Reading the interface between a minibinder and Protein Syd

The binder covers a broad, mixed surface on Protein Syd from Shewanella piezotolerans. A helical face presents polar side chains alongside methionines, neighbouring strands offer a hydrophobic patch, and the surrounding loops include a run of acidic residues. All structures and binding outcomes here are computed predictions, and none comes from an experiment.

Target sequence: MSSLPALDIFLSDYQQAYLDTLGEHPRYYAQQQASECIVGDVDVETEEALQWKSVVRVDTGRFDNVEHALELSLHGDINAFYGSHFAASLMFDSQWGTGELLQAWSQSDFEHLQQNMIGHLMMKKKLKQEPTWFIGVFDDEDKMITVNNADGSVWIEIAGQAQSVKLADSLNSFISEVSPRVAPPVKLVEEVIPAYDHPGIWQRMKIMWRNLLGK

Starting minibinder, 71 residues: GRRFLSEPRRLNLRLFVYAEPDPEHPGGDIIAVVYDFTTQKGGRVYTEDIPNATDEDVEEFREKLAMGLQR

Predicted structure:
């Protein structure tokens, strides 16, 4: 709670911004995932966006599974950021552009987030890059917003590359510099697992060939 | 063919991992880490590949990813 006070303030301001502007709570396409955040007695199977409020967790969630799996001590801000609340993703405005801060929608989402962080951190290790953990993304770009695990600083990171542009000295400072964005909820394309394109080796070879020919 | 090493669930920053035979390196695999950056203004799927992965590489990813879902 007090270890990341800018997040508490941002969540309160986020809720108030939607109430002030739209007269209702913020909406989220929950993809049929149940959560304590849902406002009202609504059918979780709906494909419509649901009103939601953040929930303060009774016990702070922790990333112990990640630390155990990777024998890696994580900066304490990760537990404060992801483990203090349940919430939907949070749309923001900033001097660097618009984007979304991530949160865990439910306990189940929090548990799967640990698997996702292991995948990210294992890739970083394979690429001999310093450990980072994602907290958000900028709109219309492949830029992640990540925290440097060693010192808690916040950076732009393009997936597969080292952190490139420092945004803030701490997560609390970064969050204090963004503001809630009132906007329509994002309706995500339904997951089509077998249809995920795999542009890796083939696309990289194609780009390399084009570059050699000077086209 | 393709073997998912983590669950391909839609989370706030979707990431999942799979392995498949590496067509350029017989006997090896590609381990793919997929990031789904879908946002309000659009998005894209980014995949980072580890080519010519050994059975030990694939097993390490599988084991550690599975630990993410344990107690």
């Amino acid at each position: 709670m007090s270890s990341l006070p800018a997040l508490d303030i941002f969540l309160s301001d986020y809720q108030q911004a939607y109430l002030d502007t739209l007269g209702e709570h913020p909406r989220y396409y929950a993809q049929q995932q149940a959560s304590e955040c849902i406002v009202g007695d609504v059918d979780v199977e709906t494909e419509e966006a649901l009103q939601w409020k953040s929930v303060v967790r009774v016990d702070t969630g922790r990333f112990d599974n990640v630390e155990h799996a990777l024998e890696l001590s994580l900066h304490g801000d990760i537990n404060a950021f992801y483990g203090s609340h349940f919430a939907a993703s949070l749309m923001f405005d900033s001097q660097w552009g618009t984007g979304e801060l991530l949160q865990a929608w439910s306990q189940s989402d929090f548990e799967h987030l640990q698997q996702n962080m292991i995948g990210h951190l294992m890739m970083k290790k394979k690429l001999k890059q310093e450990p980072t953990w994602f907290i958000g993304v900028f709109d219309d770009e492949d830029k992640m917003i990540t925290v440097n695990n060693a010192d808690g600083s916040v950076w732009i990171e393009i997936a597969g590359q080292a952190q490139s542009v420092k945004l803030a000295d701490s997560l609390n400072s970064f969050i204090s510099e963004v503001s809630p964005r009132v906007a329509p909820p994002v309706k995500l394309v339904e997951e089509v697992i077998p249809a995920y394109d795999h542009p890796g080796i083939w696309q990289r070879m194609k780009i390399m060939w084009r570059n050699l020919l000077g086209k | 063919g393709r073997r998912f090493l983590s669950e391909p669930r839609r989370l706030n920053l979707r990431l999942f991992v799979y392995a498949e035979p590496d067509p350029e390196h017989p006997g090896g695999d590609i381990i793919a880490v997929v990031y789904d950056f879908t946002t309000q203004k659009g998005g894209r799927v980014y995949t980072e590949d580890i080519p010519n992965a050994t059975d030990e590489d694939v097993e390490e990813f599988r084991e550690k990813l599975a630990m993410g879902l344990q107690r």

The binder meets this surface with an N-terminal loop, three strands and a helix. Each mutant is built on the running best, initially the starting design, and compared with it. Mutations are always in the binder.

Q: Characterise the effect of Leu15Val with Tyr46Arg on binding to the target.

A: Neutral: predicted binding is about the same, and neither is kept. In the first strand, the shorter Val15 still touches target Asn116 but trades Gly119 and His120 for Phe134. In the third strand, Arg46 preserves tyrosine's hydrogen bond to the backbone of target Ala159 and also reaches Ile158. The binder shifts, losing loop contacts with target His112, so gains and losses may cancel.

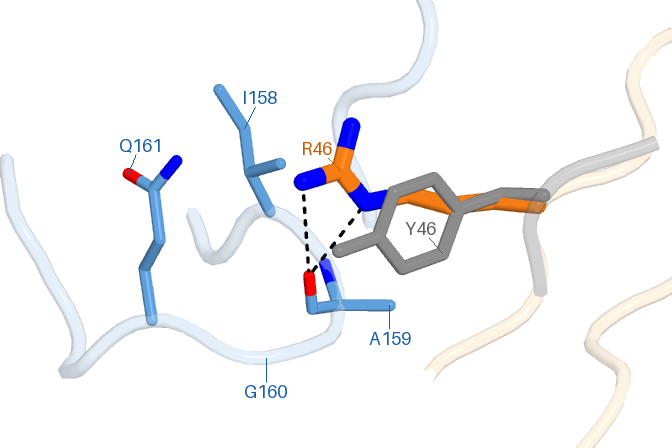
Tyr46Arg near target Ile158 and Ala159, with the old side chain gray, the new one orange and target residues blue. The close-ups each come from a single predicted structure, whose polar contacts are dashed; the text follows the consensus of the predictions, so the two can differ.

Q: Is the mutant with Ser6Leu and Glu48Trp a stronger or weaker binder than the running best?

A: Neither; it is predicted to be about on par, and the starting design stays. Loop residue 6 rests against target Gln115 either way. In the third strand, Trp48 keeps glutamate's contacts with target Met123 and Gly160 and adds Leu127. The extra hydrophobic contact may be offset by binder Glu7 letting go of target His112 and Gln115.

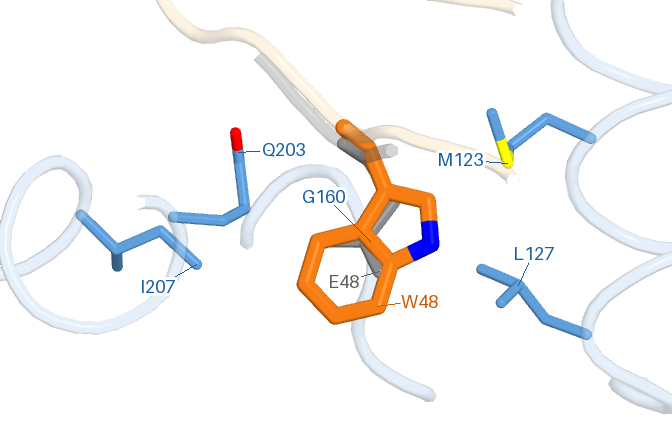
Glu48Trp beside target Met123, Leu127 and Gly160.

Q: Is there any binding benefit from Gly42Ser?

A: No benefit and no harm are predicted, so glycine stays. This loop position has no steady target contact until serine's hydroxyl bonds to the backbone of target Asp139. Such a bond may do little more than replace one to water.

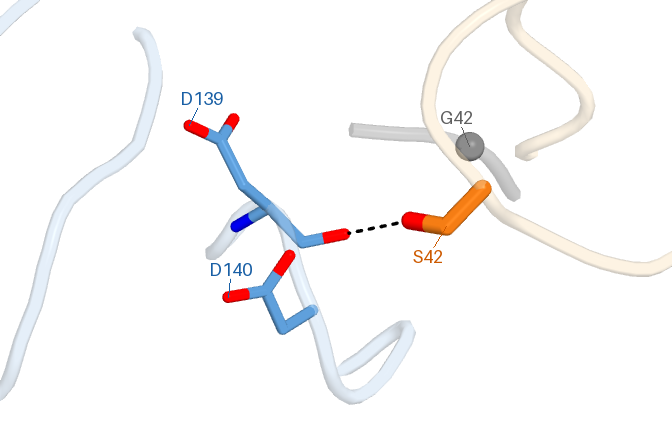
Gly42Ser beside target Asp139 and Asp140.

Q: Tell me what Arg9Ser with Leu15Val does to affinity for the target.

A: The pair raises predicted affinity, and this mutant becomes the running best. The long Arg9 in the loop hydrogen-bonds to target Gln33, Ser108 and His112. Ser9 stays against His112 but bonds to target Asn116 through both backbone and side chain. As the binder settles into a new position, the backbones of its Val15 and Glu7 also bond to Asn116, and Val15 exchanges target Gly119 for Phe134. Smaller side chains plausibly let the main chain approach, though neither mutation is tested alone.

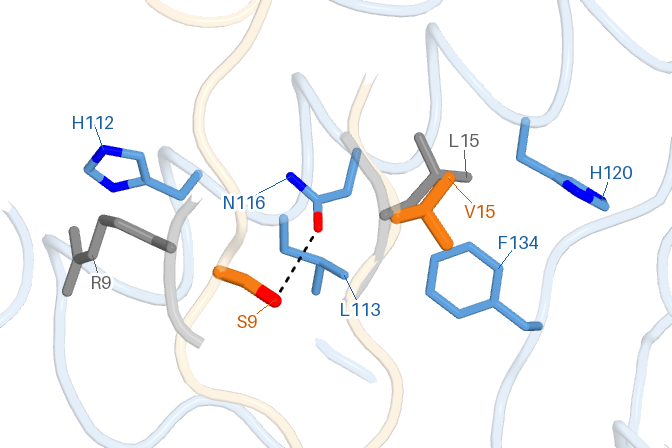
Arg9Ser and Leu15Val near target His112, Asn116, His120 and Phe134, with the old binder laid onto the new pose.

Q: Might the mutant with Lys64Gln and Gln70His be expected to bind the target more poorly?

A: Yes, poorer binding is expected, and both are dropped. In the helix, Gln64 still lies against target Met122 but lacks lysine's hydrogen bond to the backbone of target Ala69. Just past the helix, residue 70 keeps its backbone bond to target Asn65. The binder also moves, so the cost cannot be pinned on one lost bond.

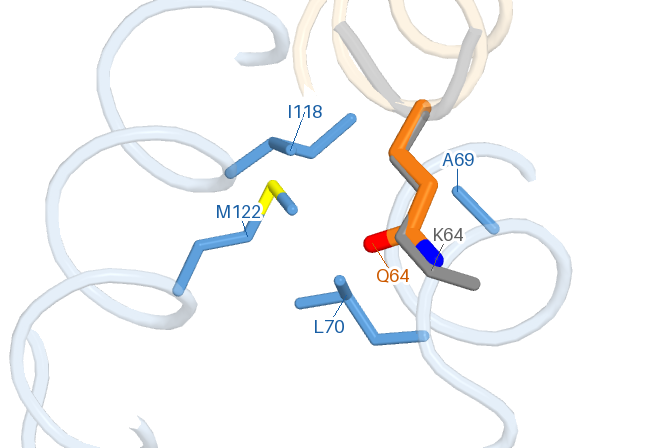
Lys64Gln near target Ala69 and Met122.

Q: Characterise the effect of Thr38Ser with Leu69Arg on binding.

A: Unfavourable: predicted binding suffers, and the running best stands. Ser38, in the second strand, touches target Leu188 as threonine does. At the helix end, Leu69 lies across target Glu111, His112 and Gln115; arginine gains a hydrogen bond to His112 but leaves Glu111. The binder repositions and its Glu7 and Ser9 lose their bonds to target Asn116, which may outweigh the gain.

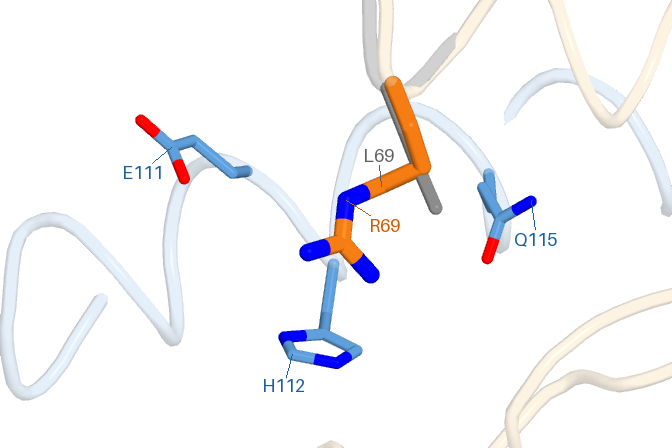
Leu69Arg beside target Glu111, His112 and Gln115.

Q: Is the Val17Ser mutant a stronger or weaker binder than the running best?

A: Weaker, by prediction, so valine stays. Val17 in the first strand only grazes target Gly119, and serine makes no lasting contact. Yet the backbones of binder Glu7 and Ser9 lose their bonds to target Asn116. Valine favours strands, so it may support the fold that presents the loop.

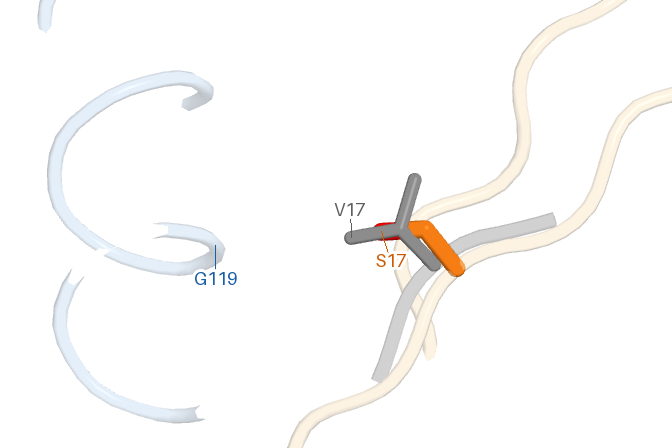
Val17Ser near target Gly119.

Q: Is there any binding benefit from Gln40Ile with Leu65His?

A: None; the pair is a predicted liability and is dropped. Loop residue Gln40 touches target Met91 and Val186 and hydrogen-bonds to the backbone of Pro184. Isoleucine's side chain cannot make that bond and only brushes Val186. In the helix, His65 keeps leucine's contacts with target Gln115 and Ile118 and adds a bond to the Gly119 backbone. That apparently fails to make up for the loosened loop and a shift of the binder.

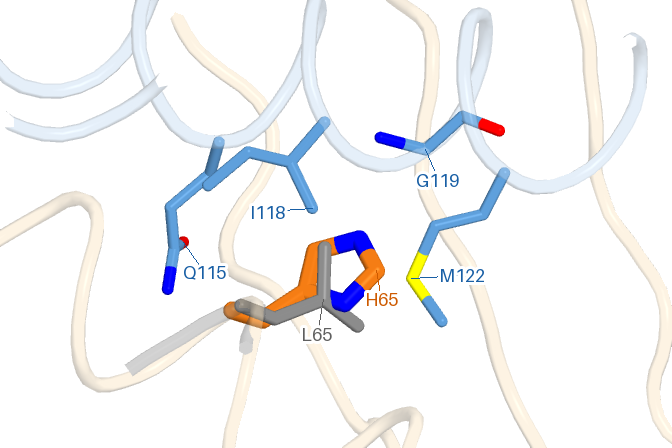
Leu65His among target Gln115, Ile118, Gly119 and Met122.

Q: Tell me what Arg10Lys with Lys64Arg does to affinity.

A: The pair lowers computed affinity and is not kept. Both swaps preserve charge and local contacts: Lys10 in the loop stays against target Gln31 and Gln33 and adds a backbone bond to Asp109, while Arg64 holds target Ala69 and Met122. These contacts do not explain the decline, although elsewhere binder Thr39 parts from target Asp139.

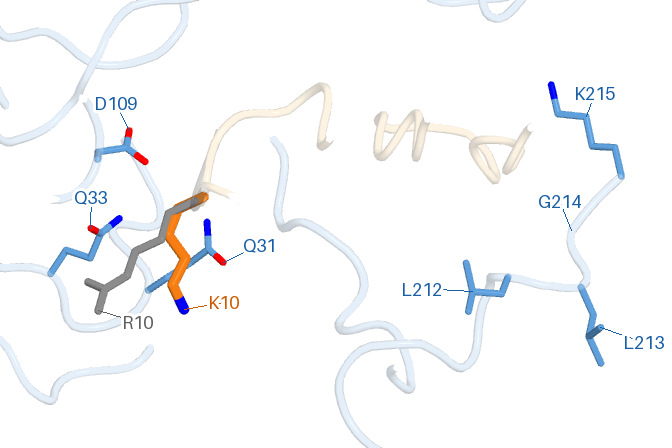
Arg10Lys near target Gln31, Gln33 and Asp109.

Q: Might the Glu7Gly mutant be expected to bind more poorly?

A: Yes, it is expected to, so glutamate remains. Gly7 retains the backbone bonds to target Gln115 and Asn116, but has no side chain to lean on target His112 or hydrogen-bond to it. The binder also shifts. Glycine probably leaves the loop more flexible and costlier to hold in place.

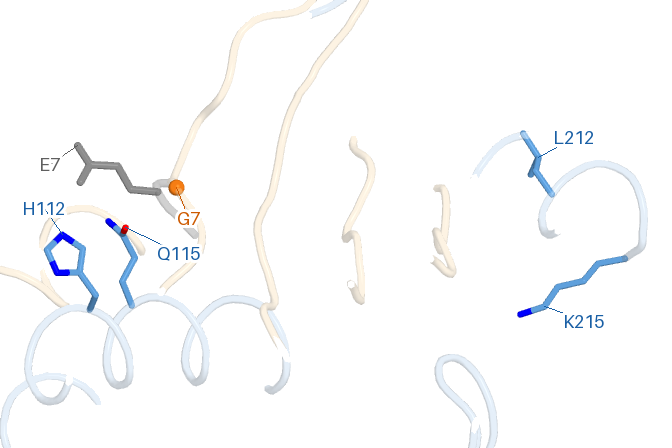
Glu7Gly beside target His112 and Gln115.

Q: Characterise the effect of Gly43Phe on binding.

A: Unfavourable: modelled binding suffers, and the mutation is dropped. Gly43 in the third strand has no steady target partner, whereas phenylalanine reaches target Leu188, Val192, Ile193 and His198. However, the binder moves, and its Glu7 and Ser9 lose their bonds to target Asn116. The bulky ring seems to gain local contact at the expense of the wider fit.

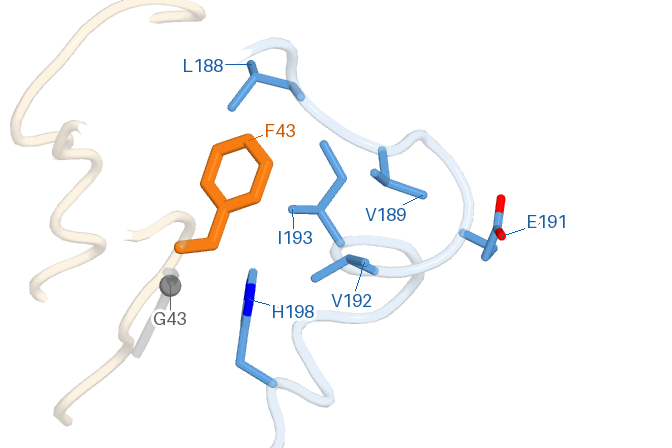
Gly43Phe among target Leu188, Val192, Ile193 and His198.

Q: Is the Asp36Gly mutant a stronger or weaker binder than the running best?

A: Slightly stronger in the prediction, and it becomes the running best. Neither residue at this second-strand position contacts the target consistently. Elsewhere, binder Arg10 gains a bond to the backbone of target Ala30 and binder Val15 meets target Gly119, while some other loop contacts lapse. The contacts offer no clear reason for the small gain.

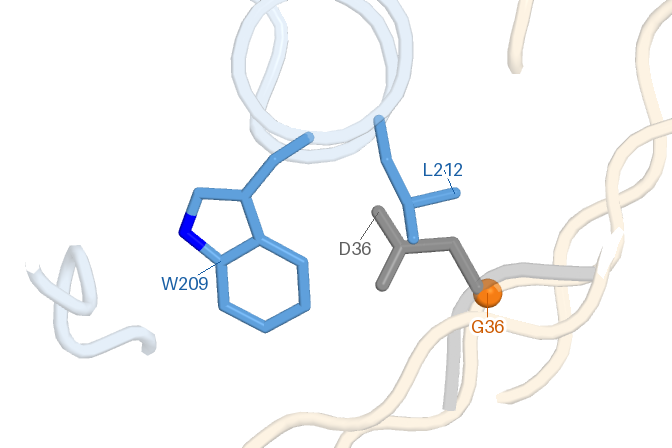
Asp36Gly with target Trp209 and Leu212.

Q: Is there any binding benefit from Ser6Asn, Glu7Leu and Lys64Leu together?

A: None; they are predicted to be a liability, and all are dropped. Asn6 stays against target Gln115. Leu7 gives up glutamate's bonds to target His112 and Gln115 and touches Leu212 instead. Leu64 contacts target Ala69 and Met122 but cannot supply lysine's hydrogen bond. Trading polar attachments for greasy contacts may be the cost, though each mutation's share is unknown.

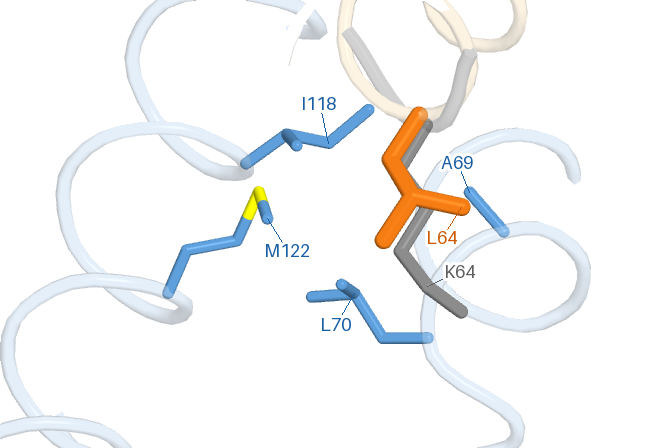
Lys64Leu near target Ala69, Leu70 and Met122.

Q: Tell me what Glu7Pro with Phe16Arg does to affinity.

A: The pair leaves predicted affinity about unchanged and is not carried forward. Pro7 rests on target Gln115 without glutamate's hydrogen bonds. In the first strand, Arg16 just skims target Asn116, where phenylalanine has no steady contact. The bond from position 7 to target His112 thus appears dispensable here. Proline's rigidity may compensate in a way that glycine and leucine cannot, or Arg16 may contribute.

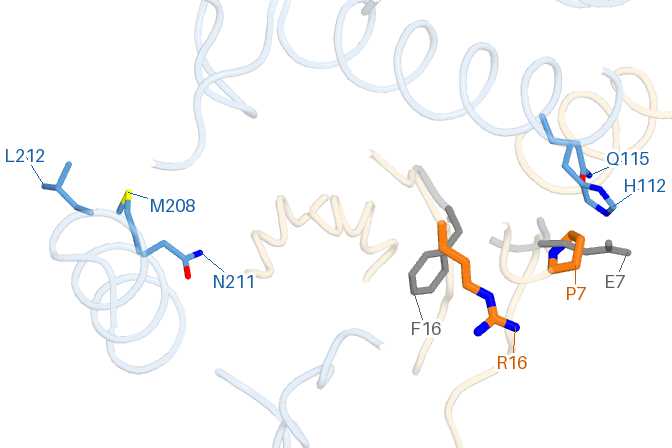
Glu7Pro and Phe16Arg with target His112, Gln115 and Leu212.

Q: Might the mutant with Asp29Tyr, Gly43Glu and Tyr46Arg be expected to bind more poorly?

A: No; it is expected to bind slightly better, and all three enter the running best. Position 29 in the second strand has no steady target contact before or after. Glu43 gains contact with target Val189, and its flexible side chain may fit more easily than phenylalanine. Arg46 stays on target Ala159, bonds to its backbone and trades Gly160 for Ile158. Tyr46Arg also appears in an earlier neutral pair, and no single mutation can claim this gain.

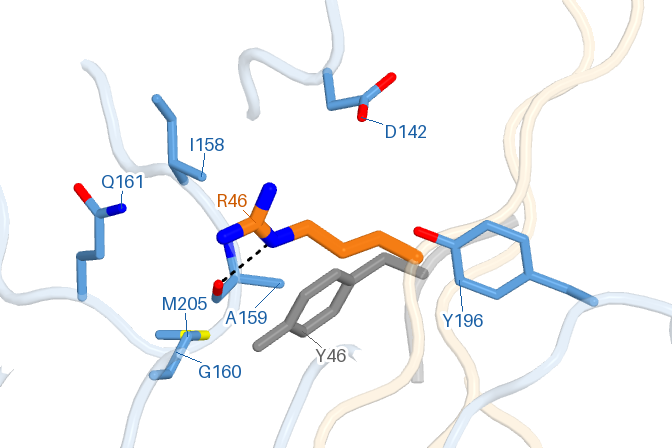
Tyr46Arg near target Asp142, Ile158, Ala159 and Gly160.

Q: Characterise the effect of Ser6Asn with Arg14Ser on binding.

A: Neutral: computed binding is essentially unaltered, and neither is kept. Residue 6 touches target Gln115 in both forms, and first-strand residue 14 only grazes target Asn116 in both. Neither side chain seems to do very specific work in this design.

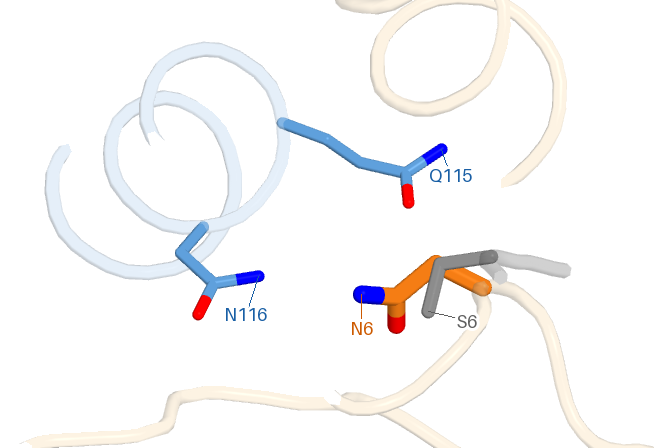
Ser6Asn beside target Gln115 and Asn116.

Q: Is the mutant with Asn12Pro, Arg14Ser and Lys64Arg a stronger or weaker binder than the running best?

A: Neither; predictions put it about level, and the running best stands. Loop residue Asn12 hydrogen-bonds to target Ser89 and Glu100, whereas proline nestles against both and against Leu102. Ser14 remains at the margin of the interface. Arg64 keeps target Met122 and restores a bond to the Ala69 backbone that lysine lacks in the running best. The new contacts may balance the lost bonds.

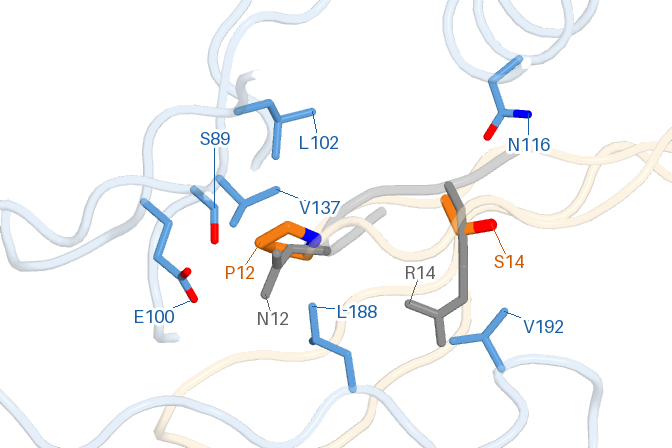
Asn12Pro and Arg14Ser near target Ser89, Glu100, Leu102 and Asn116.

Q: Is there any binding benefit from Arg44Lys, Arg46Asn and Phe61Val together?

A: None; the set is a predicted liability and is discarded. In the third strand, Arg44 forms a salt bridge with target Asp142 and bonds to the backbones of Asp139 and Glu141, while lysine merely touches Asp142. Asn46 bonds to target Asp142 but leaves Ile158 and Ala159. In the helix, Val61 keeps target Met122 but loses Lys126, which also loses its salt bridge to binder Asp57 as the binder shifts. The smaller side chains probably lack the reach of those they replace.

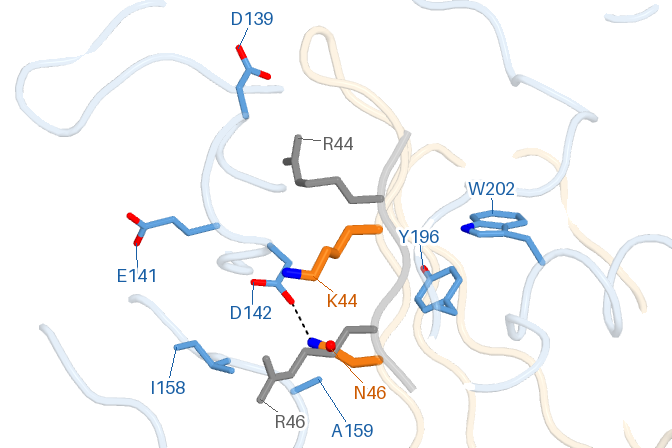
Arg44Lys and Arg46Asn near target Asp139, Glu141, Asp142, Ile158 and Ala159.

Q: Tell me what Met67Glu with Gly68Ala does to affinity.

A: The pair lowers predicted affinity, and neither is kept. Near the helix end, Met67 covers target His68 and Ala69, while glutamate touches only Ala69. Binder Ala68 keeps glycine's backbone bond to target Asn65 and adds contacts with Gln114, Gln115 and Ile118. Losing methionine's nonpolar surface may hurt, or the added methyl group may crowd a close fit.

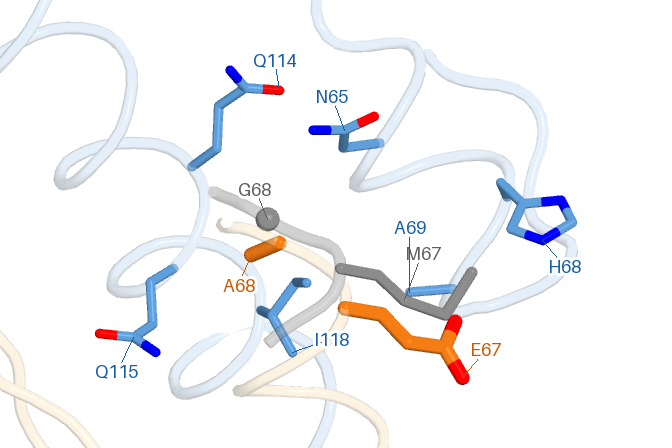
Gly68Ala and Met67Glu near target Asn65, His68, Ala69 and Gln115.

The best design overall carries Arg9Ser, Leu15Val, Asp29Tyr, Asp36Gly, Gly43Glu and Tyr46Arg. It is predicted to bind far better than the start, and its interface is modelled with confidence.

Final sequence: GRRFLSEPSRLNLRVFVYAEPDPEHPGGYIIAVVYGFTTQKGERVRTEDIPNATDEDVEEFREKLAMGLQR

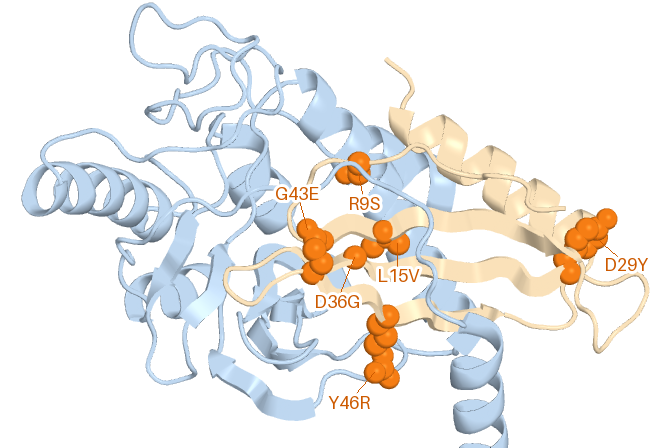
The whole final complex, with the target pale blue, the binder pale orange and side chains that differ from the start as orange spheres.

The predictions favour a binder that sits close to the target helix bearing His112, Gln115 and Asn116. The clearest gain pairs a small polar side chain at binder position 9 with a compact hydrophobic one at 15, and several mutants with poorer predicted binding lose the loop's bonds to target Asn116. Binder Leu13, Val15, Tyr35 and Phe37 provide nonpolar cover for target Phe134, Val137 and Met144, although of these only position 15 is varied.

Along the target's loops, the predictions favour long hydrogen-bond donors: binder Gln40 for the backbone of target Pro184, binder Arg44 for the acidic stretch from target Asp139 to Asp142, and binder Arg46 for the backbone of target Ala159. In the binder helix they favour keeping nonpolar Phe61, Leu65, Met67 and Leu69, a tiny Gly68 and a basic residue at 64, though this evidence comes from combined mutations. Binder positions 6, 14, 42 and 48 appear more tolerant.

The predictions argue against glycine at binder position 7, serine at 17 and a bulky ring at 43. More generally, they disfavour gaining a local contact at the price of pulling the binder's loop away from target Asn116.